Target, the FlgN protein: MSLHELSAVLWRERELLDVLLYKLEVERLLLATDRRRWLGRAAHEIEFLTARLKEVGLARAVESAEVAEELQLPAEATLQELADAVGDEVWRDILLAHLAALREVTGEISELRDANEQLLKQAARPAGVAQHAARRGTTTYDARGLTRDVVEATLVDEET

Starting design, an 86-residue minibinder: KKKKRKERKKILKFLREVLEEAYEELSKEYGSEEAREKFEEVFEFFEEVFEENDDSNDDAFLAKLLLRLIYYPFEFFYFVDLLKAL

Predicted starting complex, target first:
Amino acid sequence: MSLHELSAVLWRERELLDVLLYKLEVERLLLATDRRRWLGRAAHEIEFLTARLKEVGLARAVESAEVAEELQLPAEATLQELADAVGDEVWRDILLAHLAALREVTGEISELRDANEQLLKQAARPAGVAQHAARRGTTTYDARGLTRDVVEATLVDEET
Amino acid sequence: KKKKRKERKKILKFLREVLEEAYEELSKEYGSEEAREKFEEVFEFFEEVFEENDDSNDDAFLAKLLLRLIYYPFEFFYFVDLLKAL
């Protein structure tokens, strides 16, 4: 019973994460091709999805804790620990499939988010921002300081 | 120039208020010292952006970009929580 509820929530979470990955790719393409008209809409859609993901994540925590209790594990047991403890081989395989899928999509999203954040920072700064890194002892001048902080890109929102 | 600086000051004040509300929520989850350091780092970046873009981009567009960047820490914390649960 609780395993069915947990699996249903994990499916919902995976579905939302797949949509988020798509929306982040849209955001990346809009930023990379300087197509500013839709950037606000893309940002709004990502914000909406993130709110849904927070709700589903809370439901996952509740269902995960119920399964953990039935398996005599702490409420904060991980999905891996739940899969290791469940006695039914079919359910163990289902949980492990969820785990593998969540790890994969999360990794893809993490990389895309990092790229998009840099593109957003580039869009916010004018051309030639090497001056910025030198100006203020931002100056750590560590090997990555200029490349991390100095992201040159400008987004123009055609709709505003 | 003087009028533009006053408008930017108002926009920066608004962005600071939004950022403060966002980071108050984050400090409840992750500790006030870390949230405060992140907040100051992000707001310093906002000030630099407006200073660097005196004539290159309009202020409304910059505000949209910066609002999007405020949102990124919330996405990050969801993923931290998810990864801990796996």

The site lay mostly on FlgN's helices. Binder helix 3 ran from target R36 and A124, past E27 and R113, to a hydrophobic patch around L17, L99 and L102. Binder helix 2 met the target around K121 to P126. Nothing was tested at the bench, so all structures and binding effects here are model predictions.

## Round 1: F61D

Binder F61, which rested against target R36, became aspartate. Predicted binding was essentially unchanged, and the starting design remained the current lead. D61 only grazed R36, so the opposite charges never formed a steady salt bridge.

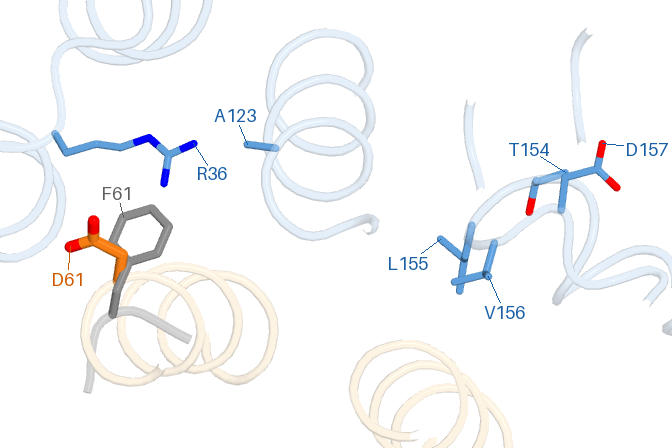
F61D near target R36 and A123, with the old side chain gray, the new one orange and target residues blue. In every panel, a dashed line is a polar contact in that particular model; the discussion ignores those that don't recur across predictions.

## Round 2: E52Q, Y71L, F79W

Binder E52 had paired with target R125, Y71 had touched target E47, and F79 had sat among target L17, L20, T106 and I109. The modelled interface deteriorated, and the set was dropped. Neutral Q52 lost the salt bridge, L71 lost steady contact, and W79 met target T106, I109 and S110. Any of the three could have contributed.

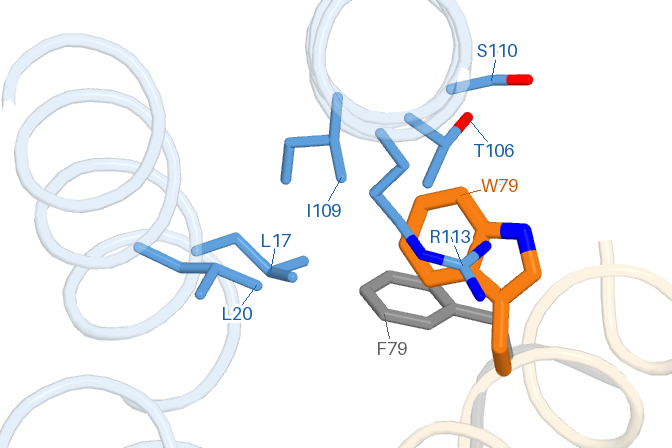
F79W beside target L17, L20, T106, I109 and S110.

## Round 3: L65Q, L86F

Binder L65 had covered target A123 and A124, while terminal L86 had nestled against target L99, L102 and R103. The pair was expected to hurt and was discarded. Q65 moved to target L120, and F86 traded a backbone hydrogen bond with target L79 for one with T78. A polar group on a nonpolar surface or extra bulk at the terminus may have been responsible.

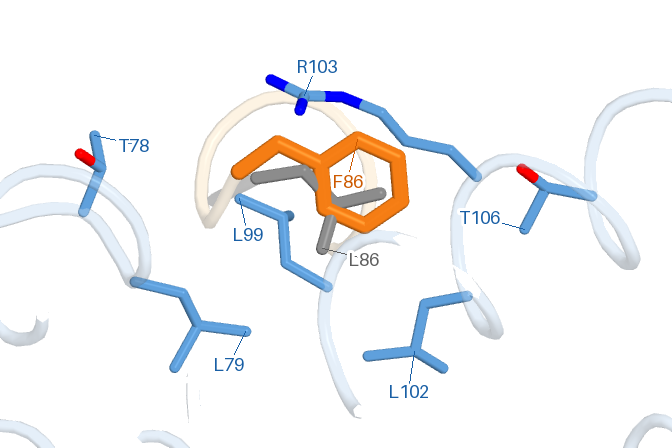
L86F among target T78, L79, L99, L102 and R103.

## Round 4: N53L, Y78W

In the binder, loop residue N53 had hydrogen-bonded to the backbone of target A124. Y78, on helix 3, had bonded to target E13 and touched target L17 and L53. These substitutions were predicted to boost binding, and both entered the current lead. The two hydrogen bonds disappeared, but W78 spread across target L17, L20, T50, L53 and K54. The broader ring plausibly paid for the losses, though neither substitution was tried alone.

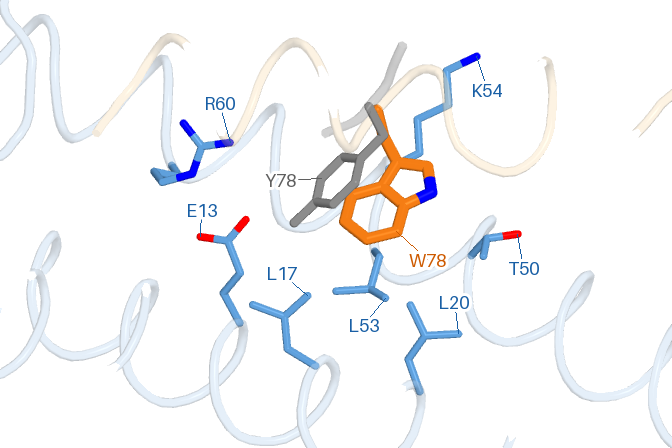
Y78W with target E13, L17, L20, T50, L53 and K54.

## Round 5: L69W, Y72H

Midway along binder helix 3, L69 had contacted target L120 and K121, and Y72 had engaged target R113, E117 and L120. The modelled interface deteriorated sharply, so neither change stayed. H72 retained only R113, W69 added E117, and the shifted binder lost the bridge from its E52 to target R125. Enlarging one side chain while shrinking its neighbour probably spoiled the fit.

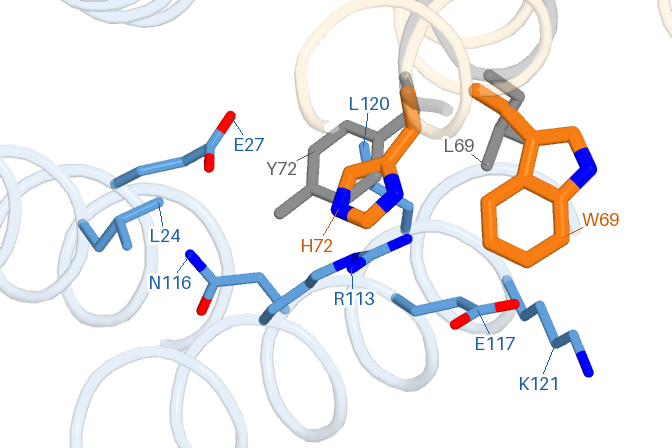
Y72H and L69W facing target R113, E117, L120 and K121.

## Round 6: V49Y, L62F, L86Y

Binder V49 had skimmed target A124 to P126, L62 had leaned on target A124, and L86 had occupied its patch at target L99, L102 and R103. A large predicted loss of binding ruled out the trio. The rings at 49 and 62 made only glancing contact. Y86 gained a hydrogen bond to target E13, but binder L82 lost touch with target E13 and R60. Together, the larger residues may have pushed the binder out of place.

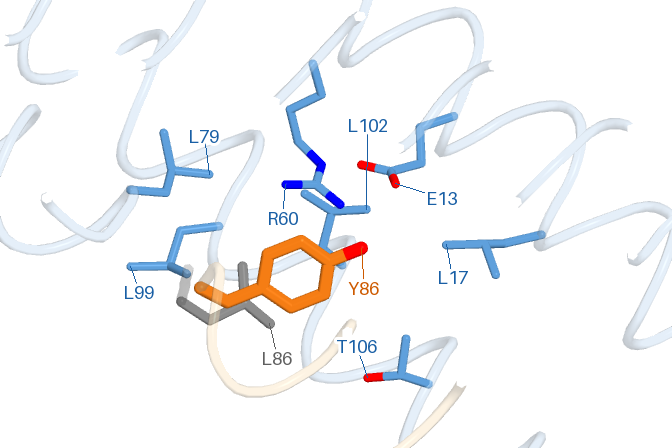
L86Y near target E13, R60, L99 and L102.

## Round 7: F61Y, P73L, L82F

On binder helix 3, F61 had touched target R36 and L39, P73 had no steady partner, and L82 had met target E13, L17, R60 and T106. The modelled interface improved, making this the current lead. All three positions kept the same contacts, while binder Y72 gained a hydrogen bond to target E27. Removing proline may have regularized the helix, and F82 may have filled its space better, but their effects could not be separated.

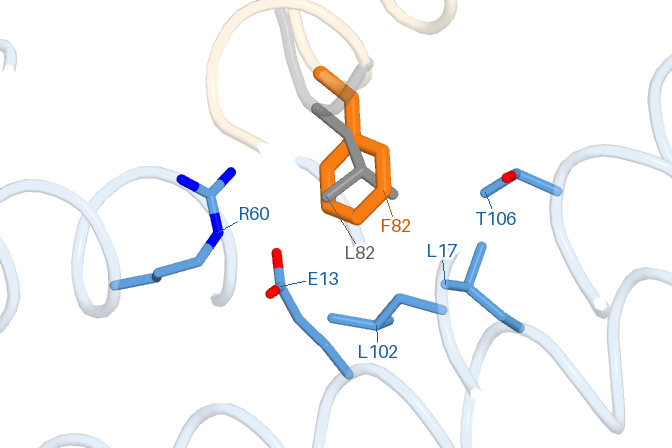
L82F against target E13, L17, R60 and T106.

## Round 8: N57D

Binder loop residue N57 had lain against target P126. Aspartate made no appreciable difference to predicted binding and was not adopted. That contact vanished, as did the bridge from binder E75 to target R113, suggesting that neither was essential here.

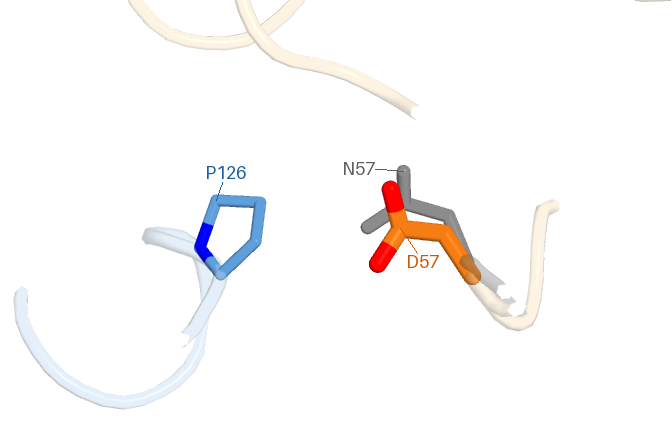
N57D beside target P126.

## Round 9: F45Y, L86M

F45, on binder helix 2, had rested on target K121, A124 and R125. Binder L86 had touched target L99 and L102 and made backbone bonds to L79 and Q80. This pair was expected to hurt badly and was rejected. Y45 lost all steady contact, while M86 kept both leucine contacts but lost the L79 bond. The added hydroxyl may have been hard to accommodate, although flexible methionine could share the blame.

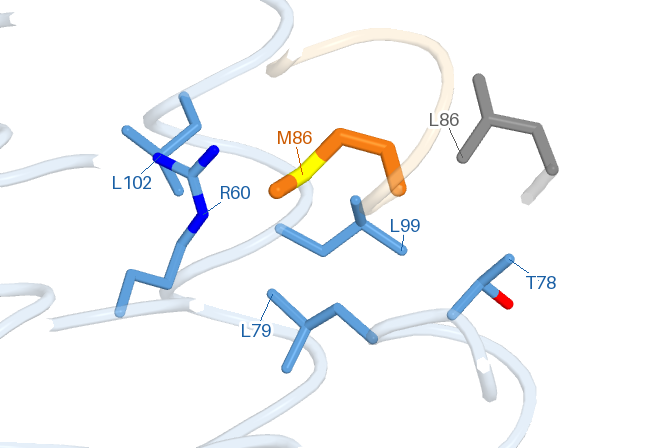
L86M near target R60, T78, L79, L99 and L102, with the old binder laid onto the new pose.

## Round 10: R68K

Binder R68 had formed a salt bridge with target E27 while lying along A43, I46 and L120. Lysine was predicted to diminish binding, so arginine stayed. K68 preserved the bridge but lost I46, and binder Y72 slipped off target E117. Arginine's reach and flat head group apparently mattered beyond its charge.

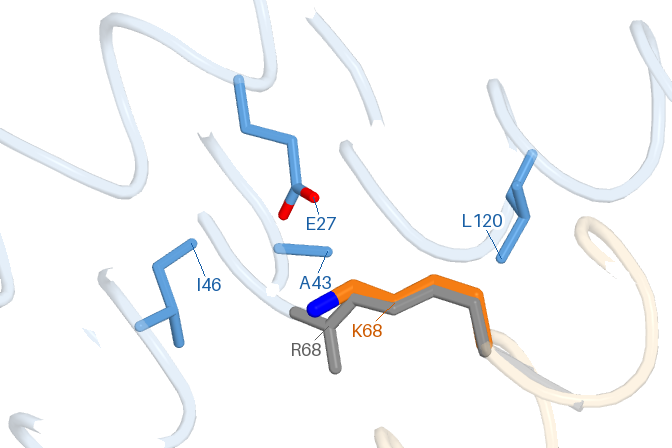
R68K with target E27, A43, I46 and L120, the old binder superimposed on the new pose.

## Round 11: Y71F

Binder Y71 had touched target E47 and hydrogen-bonded to its backbone. Removing the hydroxyl was expected to help, and F71 joined the current lead. The ring still met E47, and no new contact explained the gain. Perhaps the hydrogen bond had not repaid the cost of stripping water from the hydroxyl.

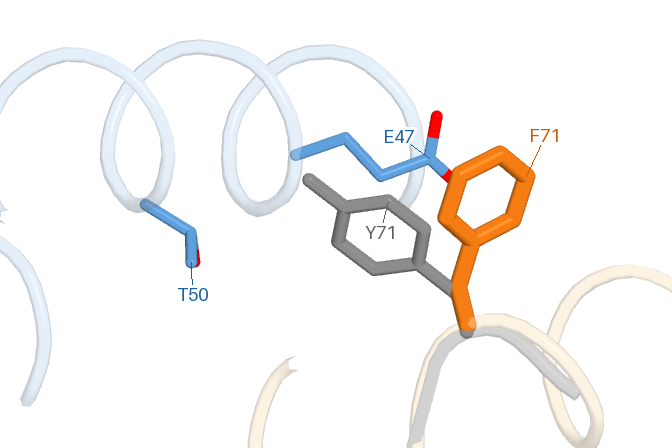
Y71F next to target E47 and T50.

## Round 12: Y23K, L53N, K64F

Binder Y23 (helix 1), L53 (loop) and K64 (helix 3) had all lacked steady target contacts. With these substitutions the modelled interface deteriorated, and the current lead stood. N53 regained its bond to target A124 and F64 reached target L39, G40 and A43, but binder L65, R68 and Y72 each lost a partner. New peripheral contacts may have come at the centre's expense.

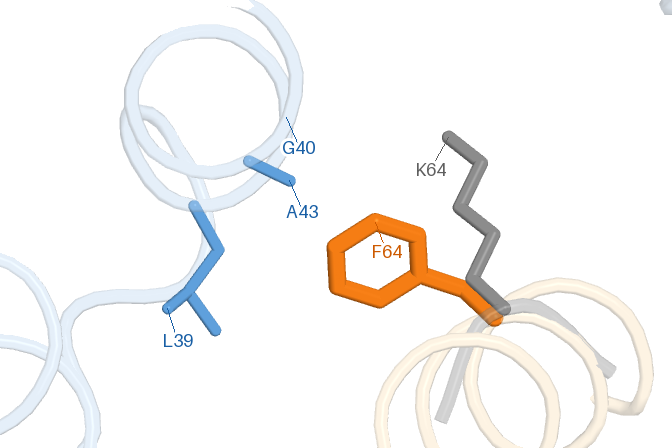
K64F by target L39, G40 and A43, with the old binder overlaid on the new pose.

## Round 13: L53N, N57D, Y72L

Binder L53 and N57 had made little contact, whereas Y72 had hydrogen-bonded to target E27 and touched N116, E117 and L120. Predicted binding diminished, and the set was abandoned. N53 again bonded to target A124, but L72 reached neither E27 nor N116. Losing tyrosine's length and hydroxyl was a plausible cause, though L53N had also featured in the previous setback.

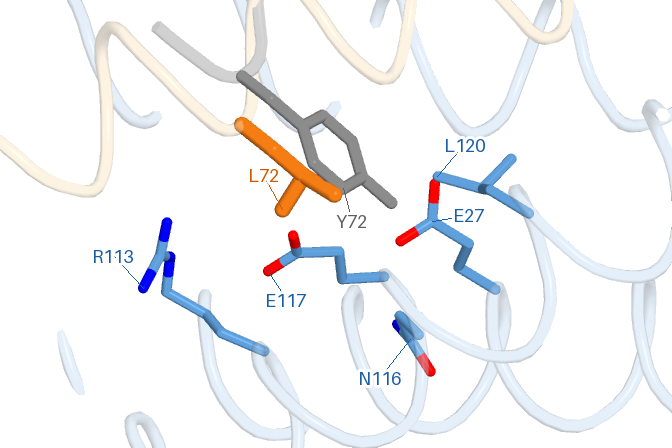
Y72L among target E27, R113, N116, E117 and L120.

## Round 14: L62I, F76K

Binder L62 had contacted target A124, and F76 had just brushed target R113. The substitutions were expected to hurt and were left out. I62 kept its contact, while K76 bridged to target E117 but sat close to positive R113. Repulsion may have outweighed the bridge, and β-branched isoleucine may have suited the helix less.

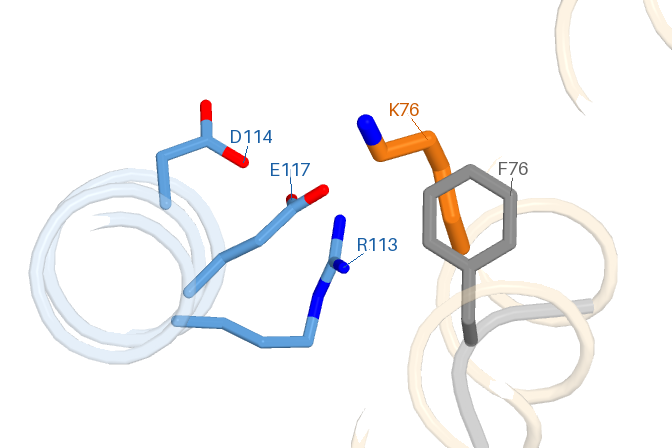
F76K near target R113, D114 and E117.

## Round 15: F71W, E75D

Binder F71 had rested on target E47, and E75 had paired with target R113. The modelled interface deteriorated, so neither substitution was kept. W71 added target I46 and T50, and D75 held the bridge, but binder R68 lost target I46 and binder Y72 lost target E117. The bigger ring may have crowded R68, or the shorter acid may have pulled the helix aside.

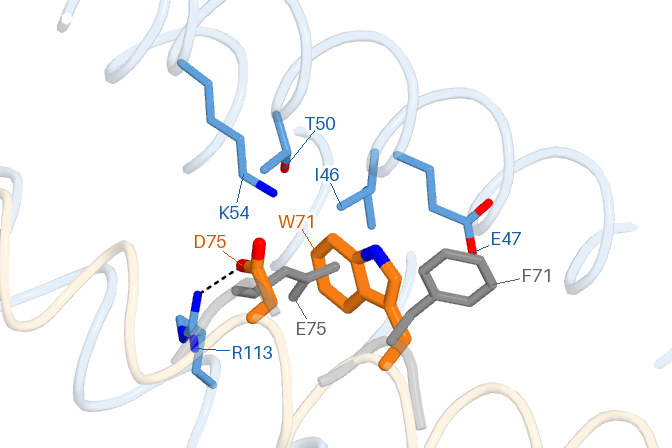
F71W and E75D with target I46, E47, T50 and R113.

## What the predictions favor

The best design came from round 11 and carried N53L, F61Y, Y71F, P73L, Y78W and L82F. Its interface was confidently modelled and greatly improved over the start.

Final sequence: KKKKRKERKKILKFLREVLEEAYEELSKEYGSEEAREKFEEVFEFFEEVFEELDDSNDDAYLAKLLLRLIFYLFEFFWFVDFLKAL

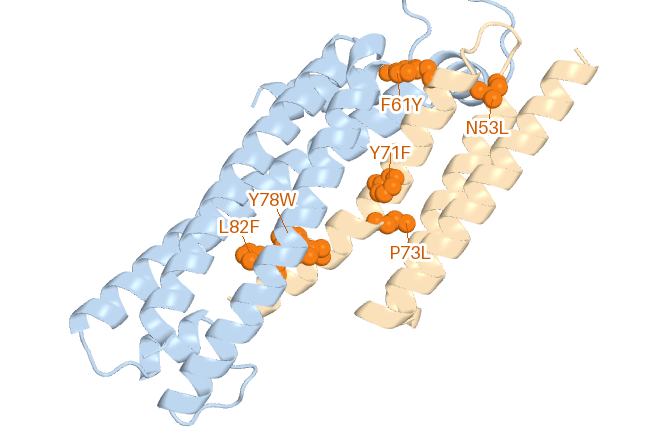
The final complex, with the target pale blue, the binder pale orange and substituted side chains as orange spheres.

The predictions favored an interface carried by binder helix 3. At its centre, they preferred R68 and Y72, both reaching target E27 and L120, with phenylalanine at 71 against target E47. Leucines at binder 62, 65 and 69 covered the target's L120 to A124 stretch. Farther along, the favored design used aromatics: W78 on target L53 and K54, F79 on target T106 and I109, and F82 by target L17 and R60. Binder L86 anchored the end against target L99 and L102, while F45, E48 and E52 on helix 2 engaged target R125.

The modelling argued against shortening R68 and, less directly because substitutions were combined, against shrinking Y72, replacing L86, adding polarity at binder 45 or 65, or placing lysine beside target R113. Extra bulk or new contacts were no guarantee of better predicted binding, especially when the central residues lost their partners.